# Substitutions in a minibinder against 3-hydroxyacyl-[acyl-carrier-protein] dehydratase

The target is 3-hydroxyacyl-[acyl-carrier-protein] dehydratase from Myroides guanonis.

Target sequence: MLKEFYSVEQFEKEGDSYSAVILLNENHSIFEGHFPQNPVMPGVCMMQIVKDIVENTFEKQLFMQQVSNVKFMSLINPFDSNSIRLDFTVNELDSTFKVKSSITHKGVTAFKMNSSYLEK

Starting binder: QSLLTVEEARELAKKYPDYKKFEEEIKSKEELKEAIYKLIALSILGASDKAIELILKVADQIIRDLEQ

Folding the sequences together gives this model.
């Protein structure tokens, strides 16, 4: 992941369901150029954040094995709010982690993904 | 070590109109790679070279994982 792109402010677990409050670094240099005066969080960064958070949650190094579905439903401007909420569920079987995730920003769902990861 | 250069990414972006929604159903690793390239193309119109480099760095990590 890009250096100093985000931090995790809160993290909660309830059964197989997880939630995180993530603070984006709105001063990150990527937002100067994507786009000048109109920052937009890149979609690939949302995908990588999910992988990072799953790796940290289970204290494992993972490969992204498959994505069966991904949706980007609205743009995230970190200057409107630098806070996003990640919600995900995990079904772990053997060395495989099957994850359903969503990201909301200001109460609006911006991203959903169904992905699986394999333990390295 | 990017899979695309900044120049190649800008050429790719010319093929895709600006798009506010993106949804893909993906049935193979090859379809996922293509979806990632399309996502890059839709994301970079009007972006600086430096921002494109950073976007490509993240995308390369995802694509390299799939090749494991």
């Amino acid at each position: 992941m890009l250096k100093e792109f985000y931090s995790v402010e809160q993290f909660e677990k309830e059964g197989d369901s997880y939630s995180a409050v993530i603070l984006l670094n709105e001063n990150h240099s990527i937002f100067e150029g994507h786009f000048p005066q109109n920052p937009v969080m890149p979609g690939v960064c949302m995908m990588q954040i999910v992988k990072d958070i799953v790796e940290n949650t289970f204290e494992k190094q993972l490969f992204m094995q498959q994505v069966s579905n991904v949706k980007f439903m609205s743009l995230i401007n970190p200057f409107d709010s630098n806070s996003i909420r990640l919600d995900f569920t995990v079904n772990e079987l053997d060395s495989t982690f099957k994850v359903k995730s969503s990201i909301t920003h200001k109460g609006v769902t911006a991203f959903k993904m169904n992905s699986s990861y394999l333990e390295k | 070590q990017s899979l695309l250069t900044v120049e190649e990414a800008r050429e790719l972006a010319k093929k895709y109109p600006d798009y506010k929604k993106f949804e893909e159903e993906i049935k193979s690793k090859e379809e996922l790679k293509e979806a990632i390239y399309k996502l890059i193309a839709l994301s970079i119109l009007g972006a600086s070279d430096k921002a494109i480099e950073l976007i490509l760095k993240v995308a390369d990590q995802i694509i390299r994982d799939l090749e494991q």

All structures and effects on binding described here are computed, and none has been tested by experiment.

## E24W

The starting binder serves as the template. Its strand residue E24, here replaced by tryptophan, hydrogen-bonds through its backbone to target N69 and V70. Predicted binding is essentially unchanged. W24 keeps those bonds and lays its ring against target V70 and F72. The site evidently has room for an aromatic side chain, but the added packing is not enough to displace the template.

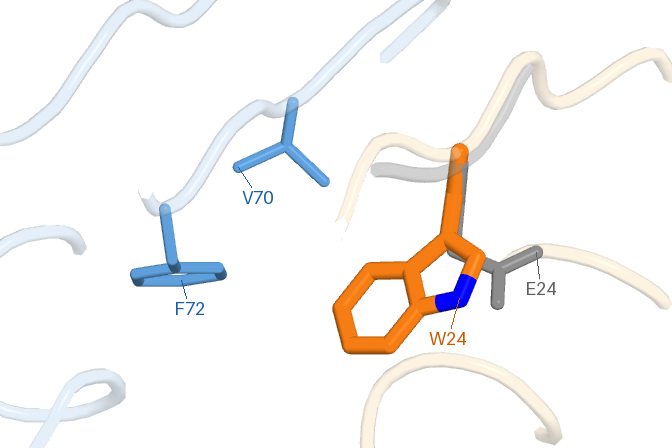
E24W beside target V70 and F72, with the old side chain in gray, the new one in orange and target residues in blue. These views use one predicted model apiece and draw its polar contacts as dashes; only those that persist from model to model count as bonds in the text.

## A51S/D65A

Both substitutions lie in the binder's third helix. A51 rests on target G33 and H34, while D65 forms a salt bridge with target K51, packs against F63 and M64, and hydrogen-bonds to the M64 backbone. Predicted affinity stays about the same, and neither substitution is kept.

S51 adds hydrogen bonds to the backbone of target I30, G33 and H34. A65 gives up the salt bridge but touches target K51 and bonds to M64 backbone to backbone. Gains and losses may cancel, or both may be small.

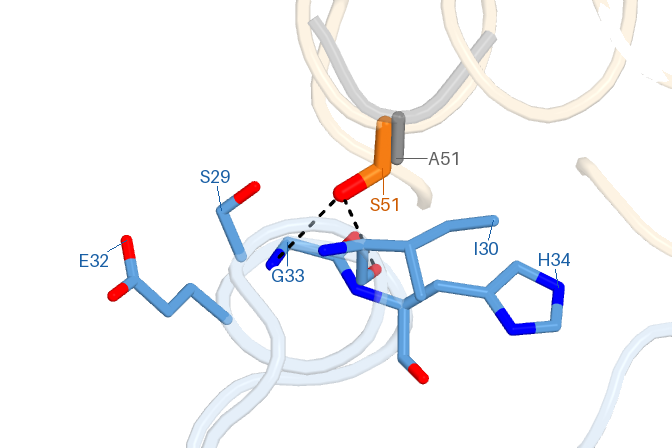
A51S with target S29, I30, E32, G33 and H34.

## I26S/K29Y

Binder I26 packs against target V67 and pairs its backbone with S68; binder K29, in the second helix, only grazes target Q65. The variant is predicted to impair binding and is dropped.

S26 loses the packing and pairs with target V67 instead, and Y29 finds no stable contact. Binder E24 and E25 also lose their hydrogen bonds to target N69. Removing a branched hydrophobic anchor may let the strand slip, although a contribution from K29Y cannot be excluded.

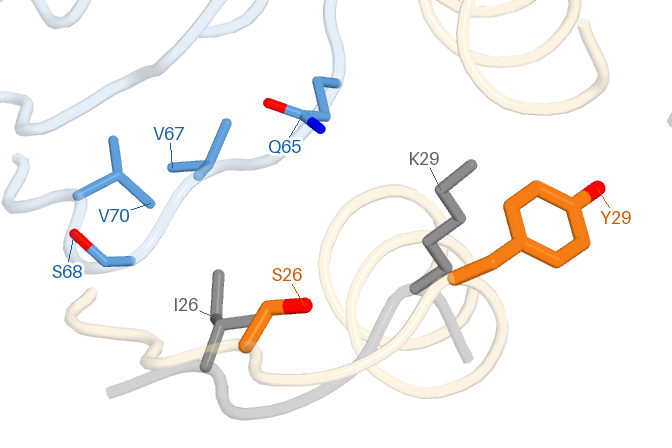
I26S/K29Y with target Q65, V67, S68 and V70.

## I36L/D65S

I36, in the binder's second helix, has no lasting contact with the target, whereas D65 engages target K51, F63 and M64. Predicted binding is about unchanged, so the template stands.

L36 reaches target M47. S65 touches target K51 and pairs with the M64 backbone, while binder Q68 leaves target F63. A small residue at 65 is again tolerated alongside another substitution, suggesting that this salt bridge is dispensable or readily compensated.

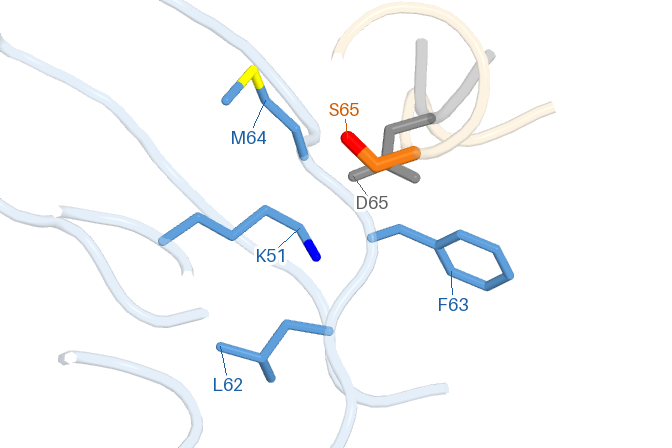
D65S with target K51, L62, F63 and M64.

## E23L

On the binder strand, E23 lies against target K71 and forms a salt bridge with it. With leucine here, predicted affinity decreases sharply, and the variant is discarded.

L23 still touches target K71 but cannot complement its charge. Binder F22 loses its backbone bond to target F72, and binder E25 loses hold of target N69. The carboxylate probably helps align the whole strand, which a nonpolar group of similar size fails to do.

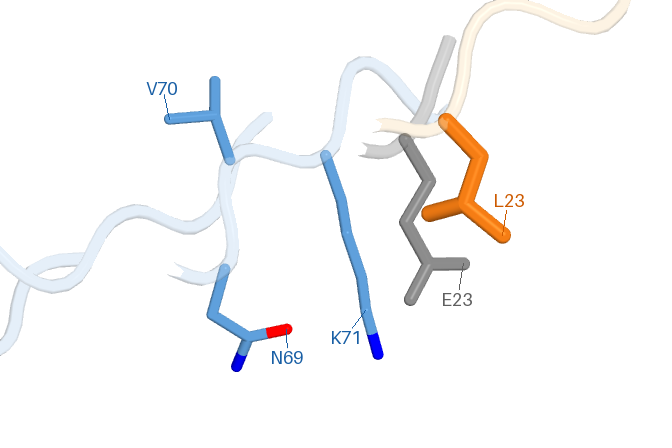
E23L with target N69, V70 and K71.

## E23D/E24V

This variant shortens the binder's acidic partner for target K71 and places valine at 24, whose backbone bonds to target N69 and V70. Predicted binding holds roughly level, and the template is retained.

D23 touches target K71 without a salt bridge and gains a hydrogen bond to N69. V24 preserves the backbone bonds. Position 23 therefore seems to need an acidic, hydrogen-bonding group more than one particular ion pair.

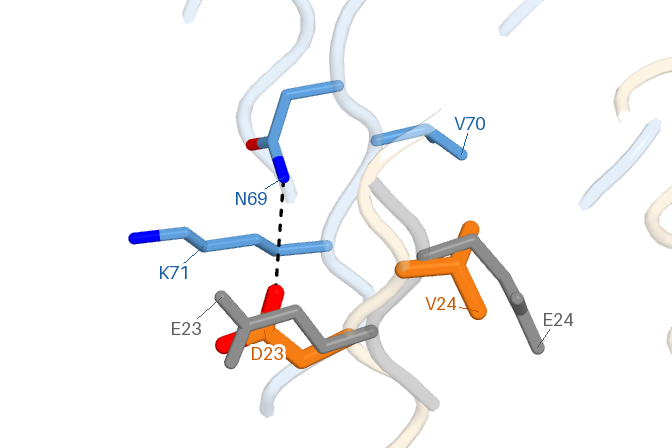
E23D/E24V with target N69, V70 and K71.

## E25D

Binder E25 packs against target N69 and hydrogen-bonds to it. Shortening it to aspartate leaves predicted affinity much as before. D25 keeps the hydrogen bond and loses the packing, which apparently contributes little. The template keeps glutamate.

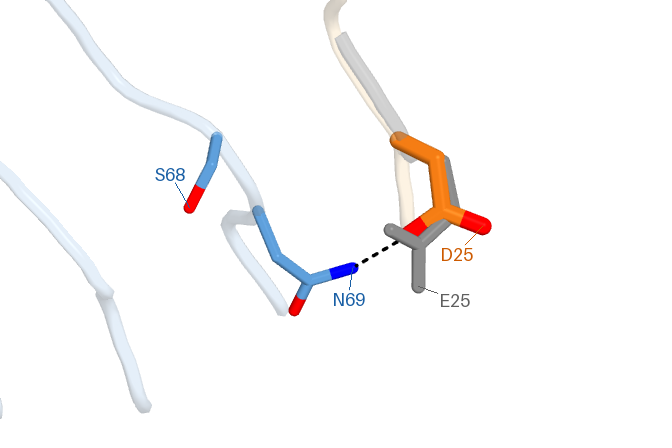
E25D with target S68 and N69.

## E25K

Lysine reverses the charge at the same binder position, where glutamate contacts target N69. Predicted binding is again about unchanged, and the substitution is not adopted. K25 merely brushes target S68 and N69, and binder E24 loses its bond to N69. Even the hydrogen bond from side chain 25 thus appears optional.

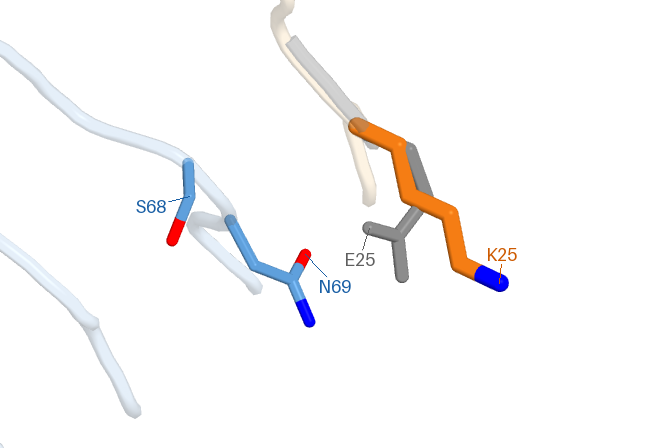
E25K with target S68 and N69.

## K21E

K21 sits in the loop before the binder strand, in marginal contact with target F72 and M73. The charge reversal has no clear effect on predicted binding and is set aside. E21 is just as peripheral, and these uncharged target residues offer neither charge an obvious partner.

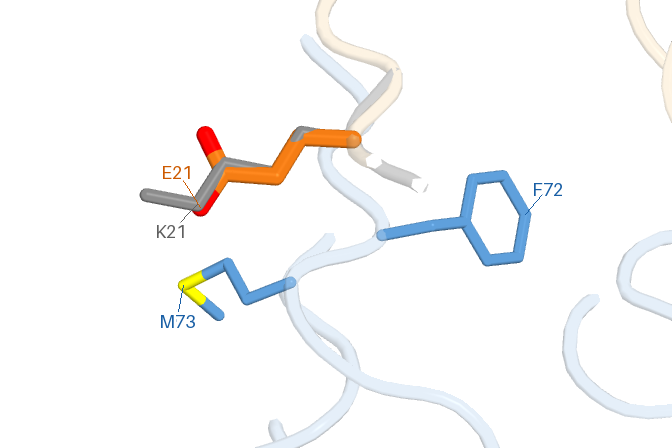
K21E with target F72 and M73.

## L45Y

Binder L45, in the loop between the second and third helices, only skims target F35. With tyrosine, predicted affinity is essentially the same, so leucine stays. Y45 comes into no firmer contact, suggesting that extra bulk here finds little to pack against.

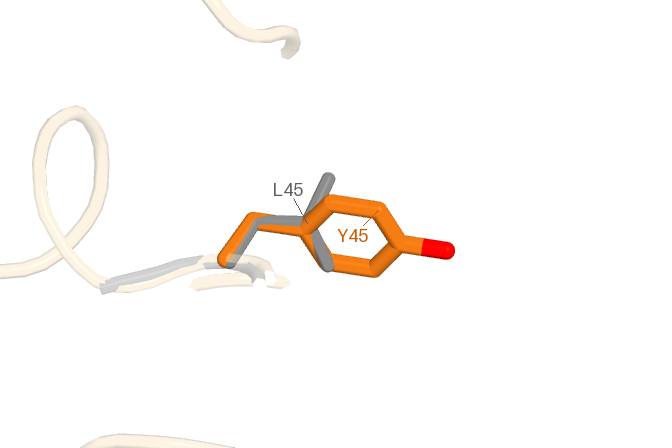
L45Y, with no target residue close enough to be drawn.

## F22Y

Just before the binder strand, F22 packs against target F72 and pairs with its backbone. Adding a hydroxyl leaves predicted binding about unchanged, and the template remains. Y22 preserves both kinds of interaction, so the ring and backbone probably do the work.

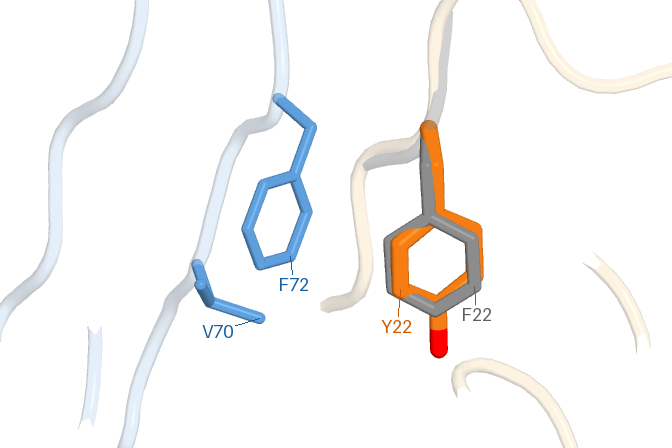
F22Y with target V70 and F72.

## L45P

Proline replaces the binder loop leucine that lies at the fringe of target F35. The substitution is predicted to improve binding, and this variant becomes the template.

P45 itself still hardly reaches the target. Nearby, binder S43 trades its backbone hydrogen bond to target H34 for a side-chain bond and packs against that histidine. Since tyrosine made no difference, the benefit plausibly comes from proline restricting the loop's backbone and positioning S43.

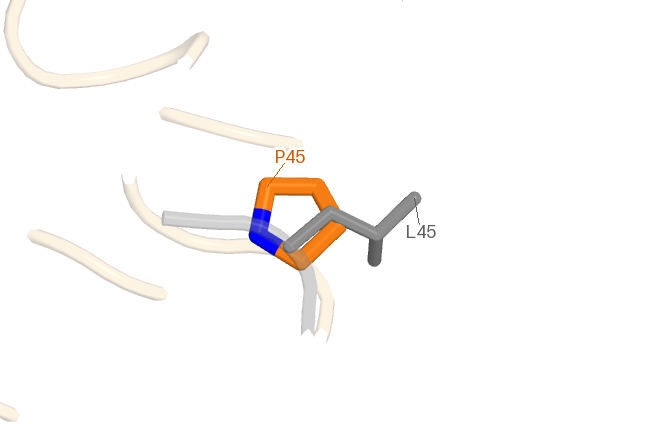
L45P, with no target residue near enough to be shown.

## E24V/D65E

In the P45 template, valine replaces E24, which bonds to target N69 and V70, and glutamate replaces D65, which contacts target K51, F63 and M64. Predicted binding is reduced, and the variant is dropped.

V24 retains the backbone bonds. E65 keeps the salt bridge to target K51 but loses the contacts with F63 and M64. Valine at 24 was tolerated earlier, so the longer acid at 65 is the likelier cause, though neither substitution is isolated here.

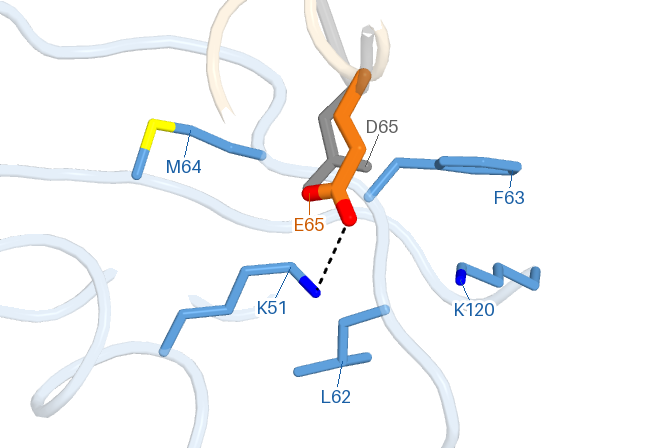
D65E with target K51, L62, F63, M64 and K120.

## E23L with P45

Leucine again replaces binder E23, the partner of target K71, now in the P45 template. Predicted affinity decreases, and E23 is retained.

L23 makes only glancing contact with target K71 and F72. The backbone bonds from binder F22 to target F72, and from binder E24 to target N69 and V70, disappear. Disruption in both templates supports the inference that position 23 helps keep the strand paired.

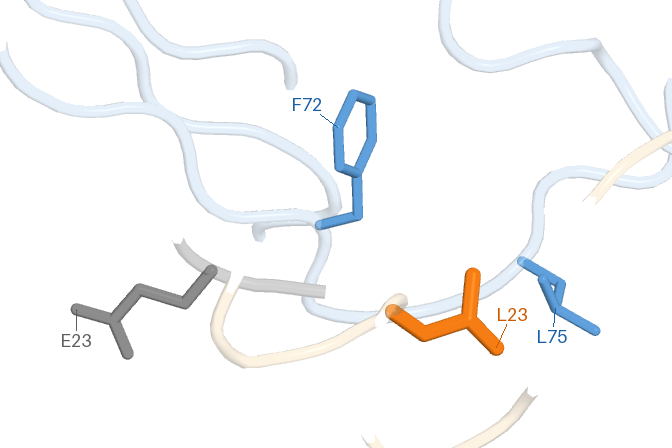
E23L with target F72 and L75, the old binder superimposed on the new pose.

## F22E/D65L

This variant puts a charge in place of binder F22, which packs on target F72, and removes one at binder D65, the partner of target K51. It is predicted to impair binding severely and is discarded.

E22 scarcely meets target F72, and L65 is only loosely near target K51 and F63. Binder E23 also loses target K71. A carboxylate is a poor partner for an aromatic surface, and leucine may be too bulky where alanine and serine fitted. Either substitution, or both, could account for the loss.

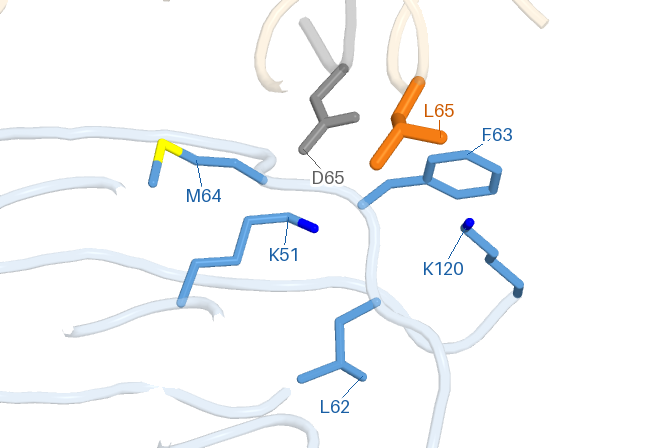
D65L with target K51, L62, F63, M64 and K120.

## E24K/I62K

Lysines replace binder E24, bonded to target N69 and V70, and binder I62, a third-helix residue that in this template lightly touches target V44, M47, Q48 and M64. Predicted binding is reduced, so the template is kept.

K62 packs against target V44, M47 and Q48 and hydrogen-bonds to Q48, but K24 loses the backbone pairing. The new contacts may fail to offset a loosened strand, or placing a charge against a largely hydrophobic patch may itself be costly.

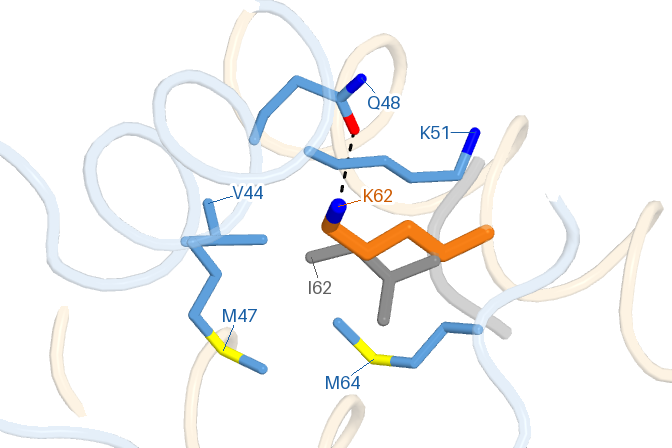
I62K with target V44, M47, Q48, K51 and M64.

## E24F/I62L

The same binder positions, E24 beside target N69 and V70 and I62 near target M47, Q48 and M64, now receive hydrophobic residues. Predicted affinity increases, and both substitutions are carried forward.

F24 keeps the backbone bonds and packs against target V70 and F72. L62 settles onto target M47, Q48 and M64, perhaps because leucine branches farther from the backbone than isoleucine. Both add nonpolar contact, but their shares cannot be separated, and similar packing by W24 gave no gain in the starting binder.

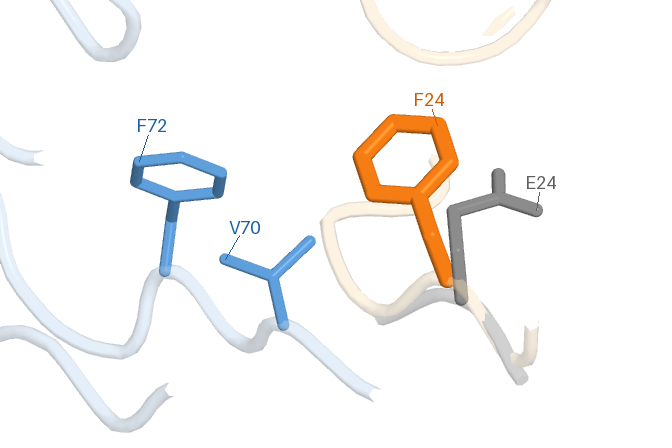
E24F with target V70 and F72.

## The final design and what the target favors

The best design carries E24F/L45P/I62L. Its predicted binding is greatly improved over the starting binder, and its interface is modeled with confidence.

Final binder: QSLLTVEEARELAKKYPDYKKFEFEIKSKEELKEAIYKLIALSIPGASDKAIELILKVADQLIRDLEQ

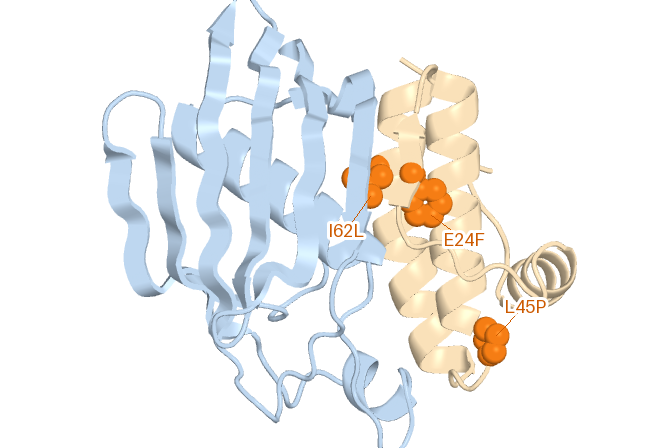
The final complex, with the target in pale blue, the binder in pale orange and side chains that differ from the start as orange spheres.

The predictions favor a binder whose residues 22 to 26 stay paired with the target strand from V67 to F72. This stretch suits an aromatic residue at binder 22, an acid at 23 beside target K71, and probably a branched hydrophobic residue at 26. The final E23 touches target K71 without a salt bridge, so that exact bond seems inessential. Phenylalanine fits at binder 24, while 21 and 25 tolerate charge reversal.

Near target H34 and F35, the models favor proline at binder 45, with binder S43 engaging the histidine. Binder L39, L54, I55 and V58 supply further nonpolar packing, though they were never varied. Leucine at binder 62 suits the patch around target M47 and M64. At binder 65, aspartate is retained, and alanine or serine appears tolerable.

The clearest substitution to avoid is leucine at binder 23. With less certainty, because they were tried in pairs, the predictions also disfavor F22E, I26S/K29Y, lysines at binder 24 and 62, and glutamate or leucine at binder 65. Added contact appears useful only while the strand pairing stays intact.